User: The target is a DUF6922 domain-containing protein from Bacillota.

Target sequence: MDSQTQIPEKFKKFFWDIEFEDLDIQRHKAFIITRLLNFGDQDCIKWLFSTYSKGEIKDVVKNSRSLLKKPARFWQLYFDLKEDEMRCFEVFKKMEGMFPF

Starting binder: DDGMTDEEEAEILKNLREMLRVASAEIHRRGGNLPLKEIQKVFAKSGRKVFLEAGVSEEVVKKHYEFIVNAMFNFYQEYTEKYGFEKFYKALQ

In silico complex, binder last:
Amino acid sequence: MDSQTQIPEKFKKFFWDIEFEDLDIQRHKAFIITRLLNFGDQDCIKWLFSTYSKGEIKDVVKNSRSLLKKPARFWQLYFDLKEDEMRCFEVFKKMEGMFPF
Amino acid sequence: DDGMTDEEEAEILKNLREMLRVASAEIHRRGGNLPLKEIQKVFAKSGRKVFLEAGVSEEVVKKHYEFIVNAMFNFYQEYTEKYGFEKFYKALQ
């Protein structure tokens, strides 16, 4: 596997807060998948599924605490997951209990 | 696995209200209507400030930056969509 950047340059815009050239698709897999599940467009999502297995992506969806709520709901439905199979929904529930309204 | 322990999650979440309070004050100062990118910058800055003042190591803050910012944004987005920014801001003061 090539250790140089392997993420197409057109997707650099989704990594606005880091050194894009330092990303490695193997070492930073969970970060890259999570970021693109949260912010990626249709082209990004096609690239993501061509680069990582469906199982690897599903594992990130299940285990990430860092999904945004709307993406989390979308990927929950896409992978046919229950809320209790996704760590981020446990986090969302904890956050709801922290503040009286 | 996302590389975060339950203890790290809990430490981050116990500071969430104060991070949101600090961030909401800055957003309010700027008129309450900022683009998403600017809101995320405010969250990152406020989160780092509060965690360092609370004695959380810089290493933990850097390691879990994504979770910190996105947790703040999830709460902010849901609350402000439902109740508006002014109520969000006032509830945190």

All structures and binding outcomes here are computed predictions, with no measurement behind them. In the first round, what does the binder mutation F75V do?

Expert: It makes the design more likely to bind, by the model, and is carried forward. On binder helix 3, valine still meets target F99 and F101 as phenylalanine does, while binder A71 loses touch with target M95. The smaller side chain may fit more easily, though the contacts alone don't explain the gain.

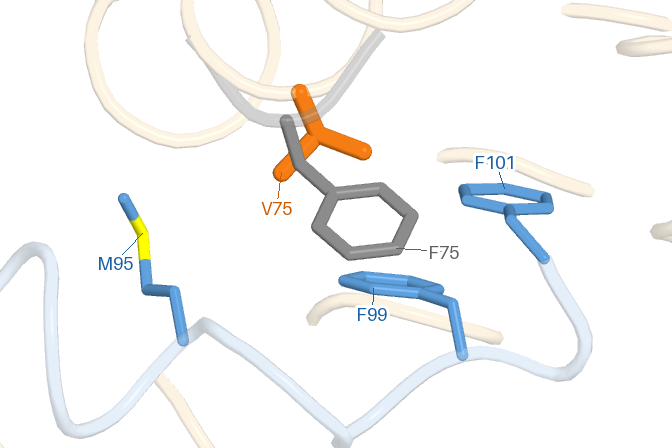
F75V beside target M95, F99 and F101, with the old side chain gray, the new one orange and target residues blue. Here and below, any dashes link polar atoms that lie close in one sampled model; a bond that most other predictions lack is treated as absent in the text.

User: With that as the parent sequence, what about F67E+N74W?

Expert: Binding becomes far less likely in the model, so the parent stays. On helix 3, binder F67 lies against target R65 and V91, whereas glutamate only touches target S66. Binder N74 hydrogen-bonds to the backbone of target L67 and K69; tryptophan gives that up while reaching target F92 and M95. Either mutation could be responsible.

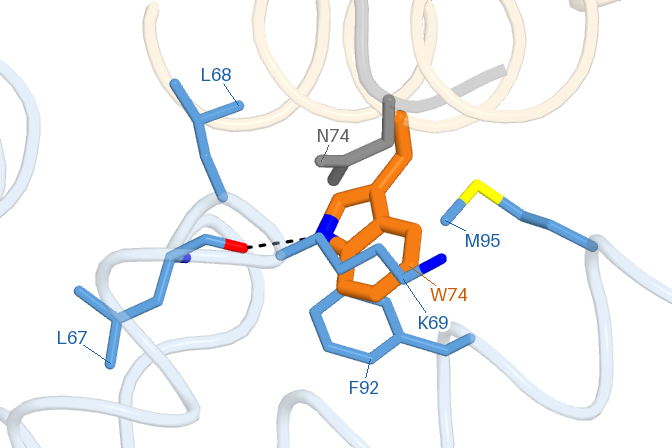
N74W among target L67, L68, K69, F92 and M95.

User: How does M4W fare?

Expert: The model rates it far less likely to bind, and it is dropped. Tryptophan in the binder's opening loop still touches target R65, but the backbone hydrogen bonds linking binder positions 2 and 4 to that arginine disappear, as does binder V75's contact with target F101. The bulky ring may shift the loop.

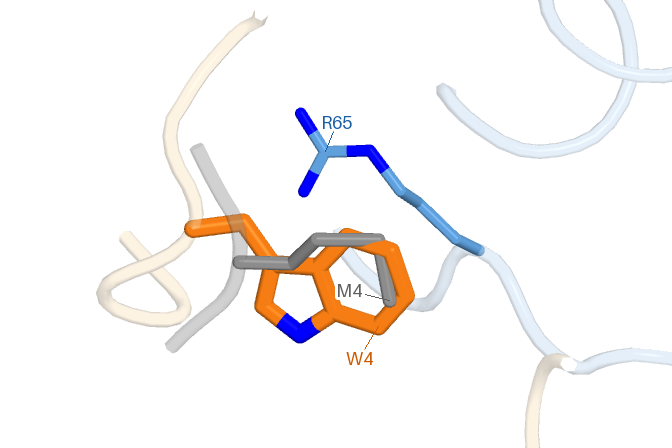
M4W next to target R65.

User: And L13Y+K37Y?

Expert: This pair is also discarded, being far less likely to bind by the model. On helix 1, binder Y13 keeps leucine's contacts with target K94, M95 and M98. On helix 2, binder Y37 loses lysine's hydrogen bond to the target K13 backbone and its contact with target W16. Polar links from binder D2, M4 and D6 to target R65 also go, suggesting a wider disturbance that can't be assigned to either tyrosine.

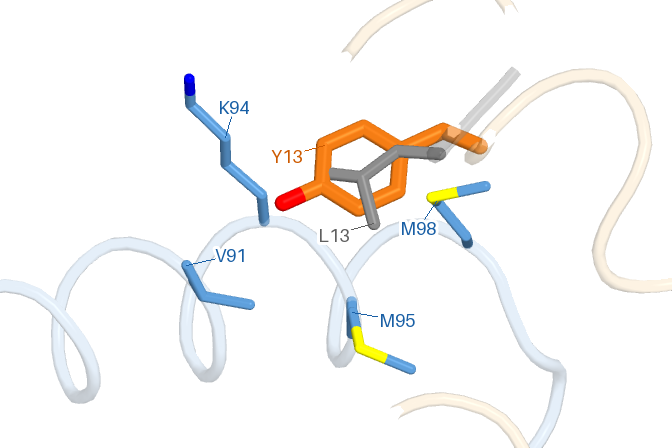
L13Y with target V91, K94, M95 and M98.

User: What happens with E66R?

Expert: By the model, the design is far less likely to bind, so glutamate stays. Binder E66, on helix 3, forms a salt bridge with target R35 while sitting near the like-charged target D17. Arginine reverses this, pairing with the aspartate and facing a positive neighbor. Some contacts elsewhere vanish too. The pairing with target R35 seems the more valuable one from this position.

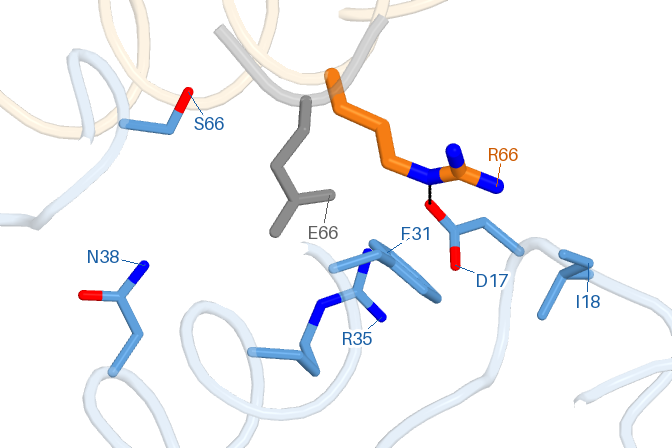
E66R amid target D17, I18, F31, R35, N38 and S66.

User: What does D1M+Q40S give?

Expert: The predicted chance of binding is about the same, and the parent is retained. At the binder's tip, methionine trades a salt bridge with target R87 for a faint touch on target N63. On helix 2, serine hydrogen-bonds to target W16 but leaves target F39, which binder L36 picks up. These exchanges may balance out.

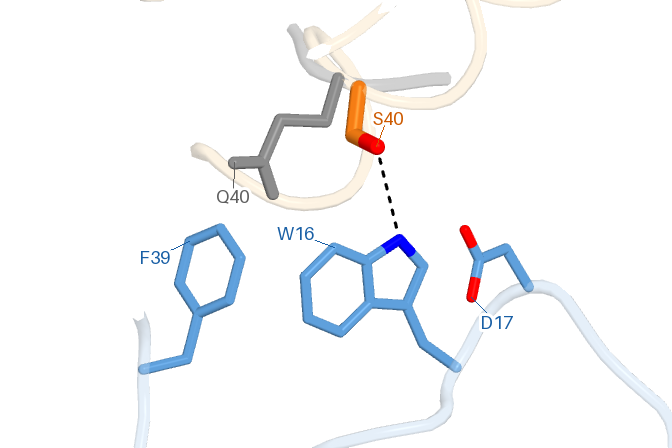
Q40S near target W16, D17 and F39.

User: How about D6L+F73N?

Expert: That variant is less likely to bind, by the model, and is set aside. Leucine on helix 1 cannot keep binder D6's salt bridge to target R65, and the opening loop loses polar contacts too. On helix 3, asparagine still meets target L68, but offers a polar amide to a hydrophobic side chain. Both mutations plausibly cost something.

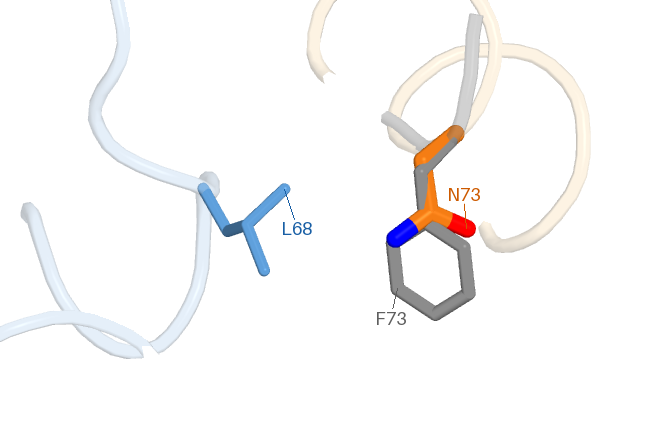
F73N beside target L68.

User: What comes of K37E+Q40R?

Expert: Binding is about as likely as before in the model, so neither is adopted. Binder E37 loses lysine's contacts with target K13 and W16, while R40 lies against target W16 and F39 as glutamine does. The lysine's contacts look dispensable, unless the arginine compensates.

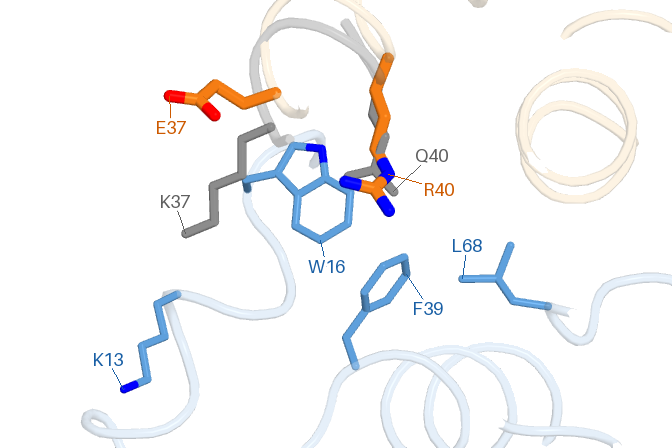
K37E+Q40R with target K13, W16, F39 and L68.

User: And D1S+Y65K?

Expert: The model finds this more likely to bind, and it becomes the parent sequence. On helix 3, lysine replaces tyrosine's hydrogen bond to target D17 with a salt bridge. Serine gives up the binder tip's salt bridge to target R87 and just grazes target N63. The new charge pair is a plausible source of the gain, though no round isolates it.

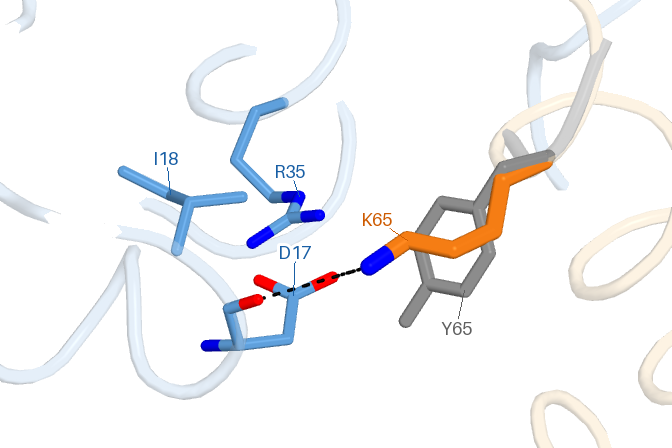
Y65K near target D17, I18 and R35.

User: What is the effect of E81W?

Expert: It leaves the modelled likelihood of binding essentially unchanged and isn't kept. Binder E81, late in helix 3, forms a salt bridge with target K70, whereas tryptophan finds no lasting partner. That bridge seems to add little, as is common for charge pairs exposed to water.

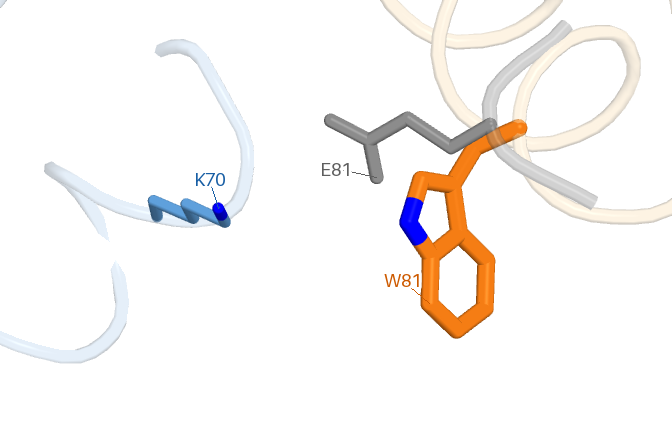
E81W beside target K70.

User: How does F73L do?

Expert: The design is more likely to bind, by the model, so F73L joins the parent sequence. Leucine keeps this helix 3 position against target L68 and also reaches target F39. Elsewhere, binder L36 gains contact with target F39, binder K65 with target D17, and binder N74 with target M95. A smaller hydrophobic side chain may let the helices settle closer.

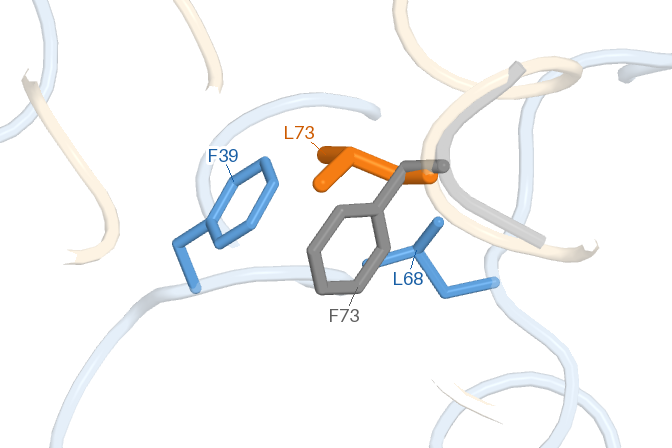
F73L with target F39 and L68.

User: What about E66W+L73I?

Expert: Predicted binding is far less likely, and the parent stands. Tryptophan removes binder E66's salt bridge with target R35 and makes only glancing contacts. Isoleucine retains target L68, but both it and binder L36 lose target F39. The missing bridge echoes E66R, although isoleucine's different branching may also contribute.

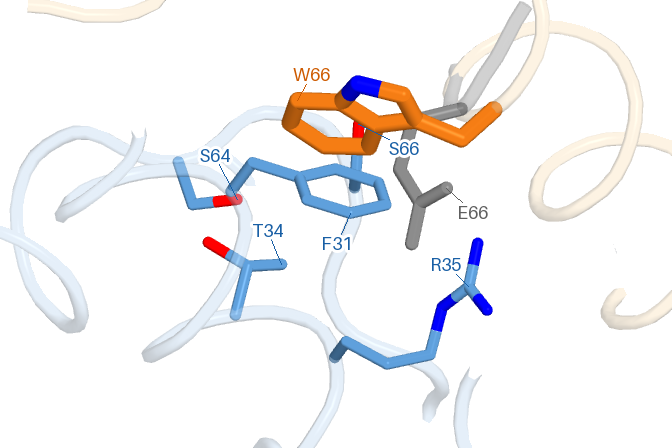
E66W among target F31, T34, R35, S64 and S66.

User: What does D2Q do?

Expert: By the model, it is about as likely to bind as the parent, which is kept. In the opening loop, binder D2 forms a salt bridge with target R65 and hydrogen-bonds to its backbone. Glutamine holds no stable contact, so those interactions appear expendable.

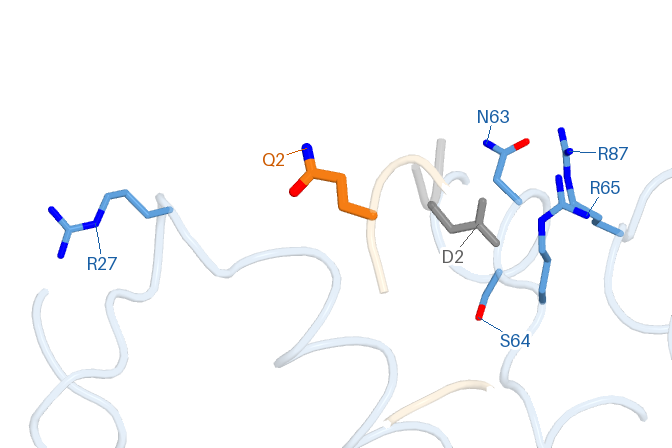
D2Q with target R27, N63, S64, R65 and R87.

User: And D2E?

Expert: Again the model sees no real change in the chance of binding, and aspartate stays. Glutamate preserves the charge yet also lets go of target R65. Binder D6 and E9 still pair with that arginine, which may explain the tolerance.

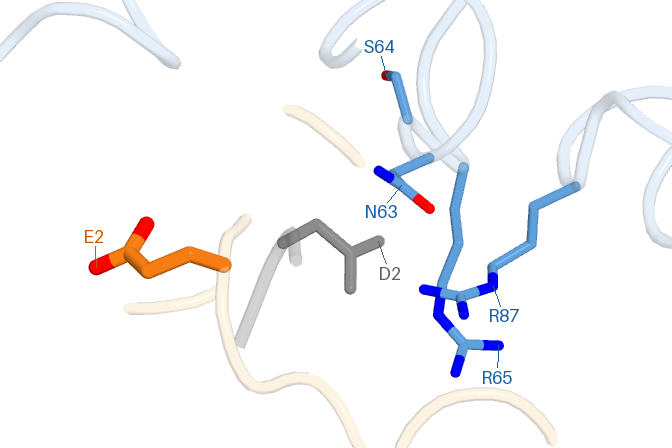
D2E near target N63, S64, R65 and R87.

User: How does R17P+A25K turn out?

Expert: It is roughly as likely to bind in the model and isn't carried forward. Both mutations lie on helix 1. Proline keeps arginine's contact with target F99 and adds target M98, while binder position 25 has no lasting target contact either way. Proline often strains a helix, but no net penalty shows here.

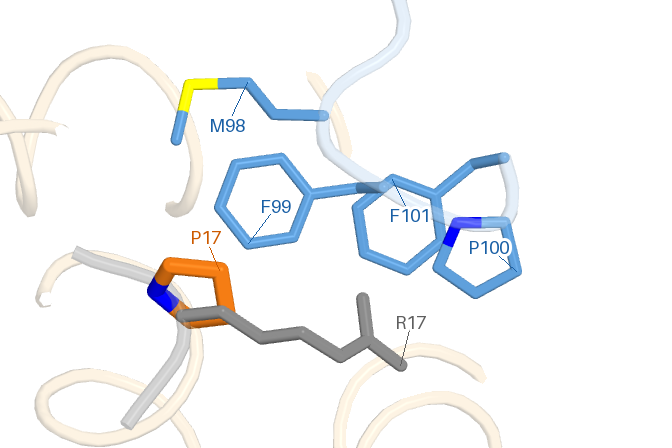
R17P beside target M98, F99, P100 and F101.

User: What happens with E9S?

Expert: The predicted likelihood of binding holds level, and the parent is unchanged. Binder E9, on helix 1, forms salt bridges with target R65 and K94; serine merely brushes the arginine. Neighboring binder acids may be enough to complement this positive patch.

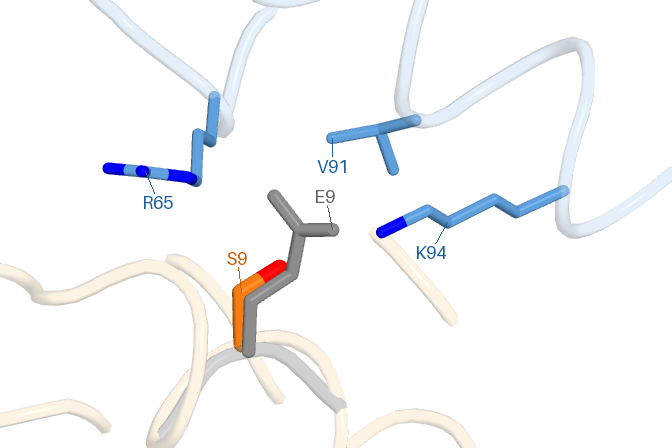
E9S with target R65, V91 and K94.

User: How about A91M?

Expert: The model makes binding neither clearly more nor less likely, so alanine stays. From helix 4, methionine reaches target F99 and P100, which alanine does not, and binder Y79 and Y83 gain contacts with the target's tail. That chain end may be too mobile to reward extra contact.

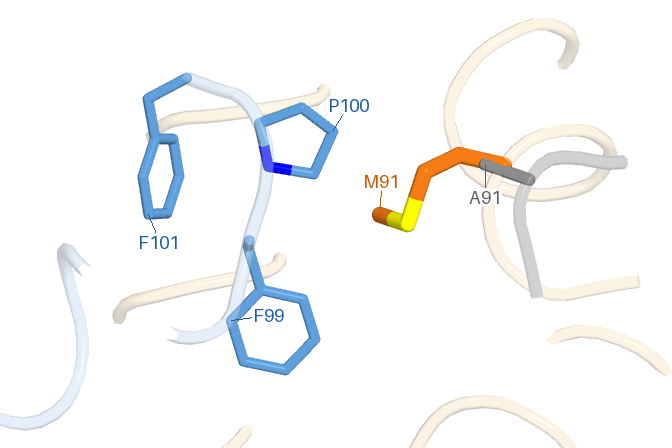
A91M next to target F99, P100 and F101.

User: What does E66S+V75W give?

Expert: A design far less likely to bind, by the model, which is dropped. Serine loses the salt bridge to target R35, and binder K65's bridge to target D17 goes too. Tryptophan adds target M95 and F101 to valine's contact with target F99. The lost charge pairs are a likely cause, but bulk at binder position 75 may also hurt, given that valine outperforms phenylalanine.

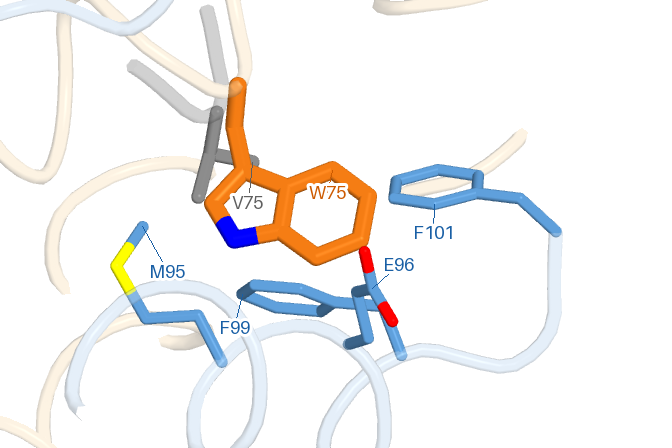
V75W among target M95, E96, F99 and F101.

User: And S1H?

Expert: Binding is about equally likely in the model, and serine remains. Either side chain at the binder's tip only skims target N63, so there seems little to gain or lose.

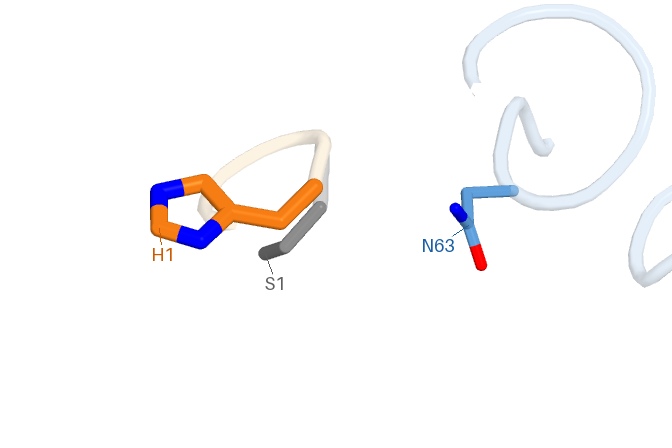
S1H beside target N63.

User: Which design ranks highest overall?

Expert: The one carrying D1S+Y65K+F73L+F75V, which the model rates far more likely to bind than the starting binder.

Its sequence: SDGMTDEEEAEILKNLREMLRVASAEIHRRGGNLPLKEIQKVFAKSGRKVFLEAGVSEEVVKKHKEFIVNAMLNVYQEYTEKYGFEKFYKALQ

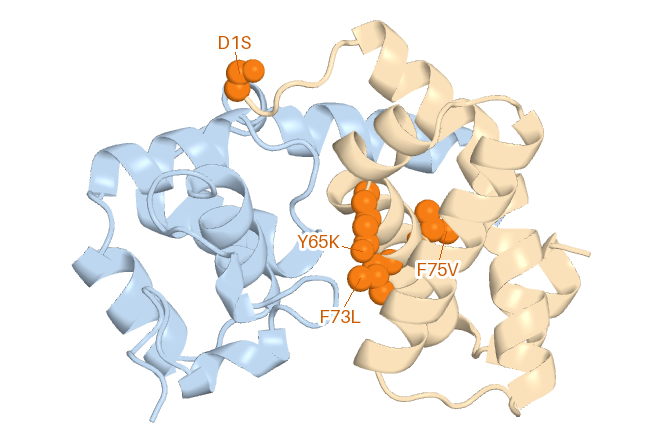
The whole final complex, with the target pale blue, the binder pale orange and side chains that differ from the start as orange spheres.

User: What does this target want from a binder?

Expert: The predictions favor an interface built around binder helix 3. They prefer lysine at 65 facing target D17, and glutamate at 66 facing target R35. Every variant replacing that glutamate falls far behind, though only E66R tests it alone. Modest hydrophobic side chains do better than phenylalanine at binder 73 and 75: leucine against target F39 and L68, and valine against target F99. Binder F67 and N74, an aromatic ring and an amide that hydrogen-bonds to the target backbone, look worth keeping, although they are only changed together.

Around this core, binder L13, L16 and L20 cover the hydrophobic stretch of target M95, M98 and F99, while binder M4 and D6 hold target R65. Binder positions 1, 2, 9, 81 and 91 tolerate the mutations tried, as do 17, 25 and 40 within paired mutations, so a visible contact is not necessarily an important one.

The predictions argue against reversing the charge at binder 66 or putting tryptophan at 4. With less certainty, since the evidence comes from pairs, they also disfavor a polar side chain at binder 73 and large aromatics at 13, 74 and 75.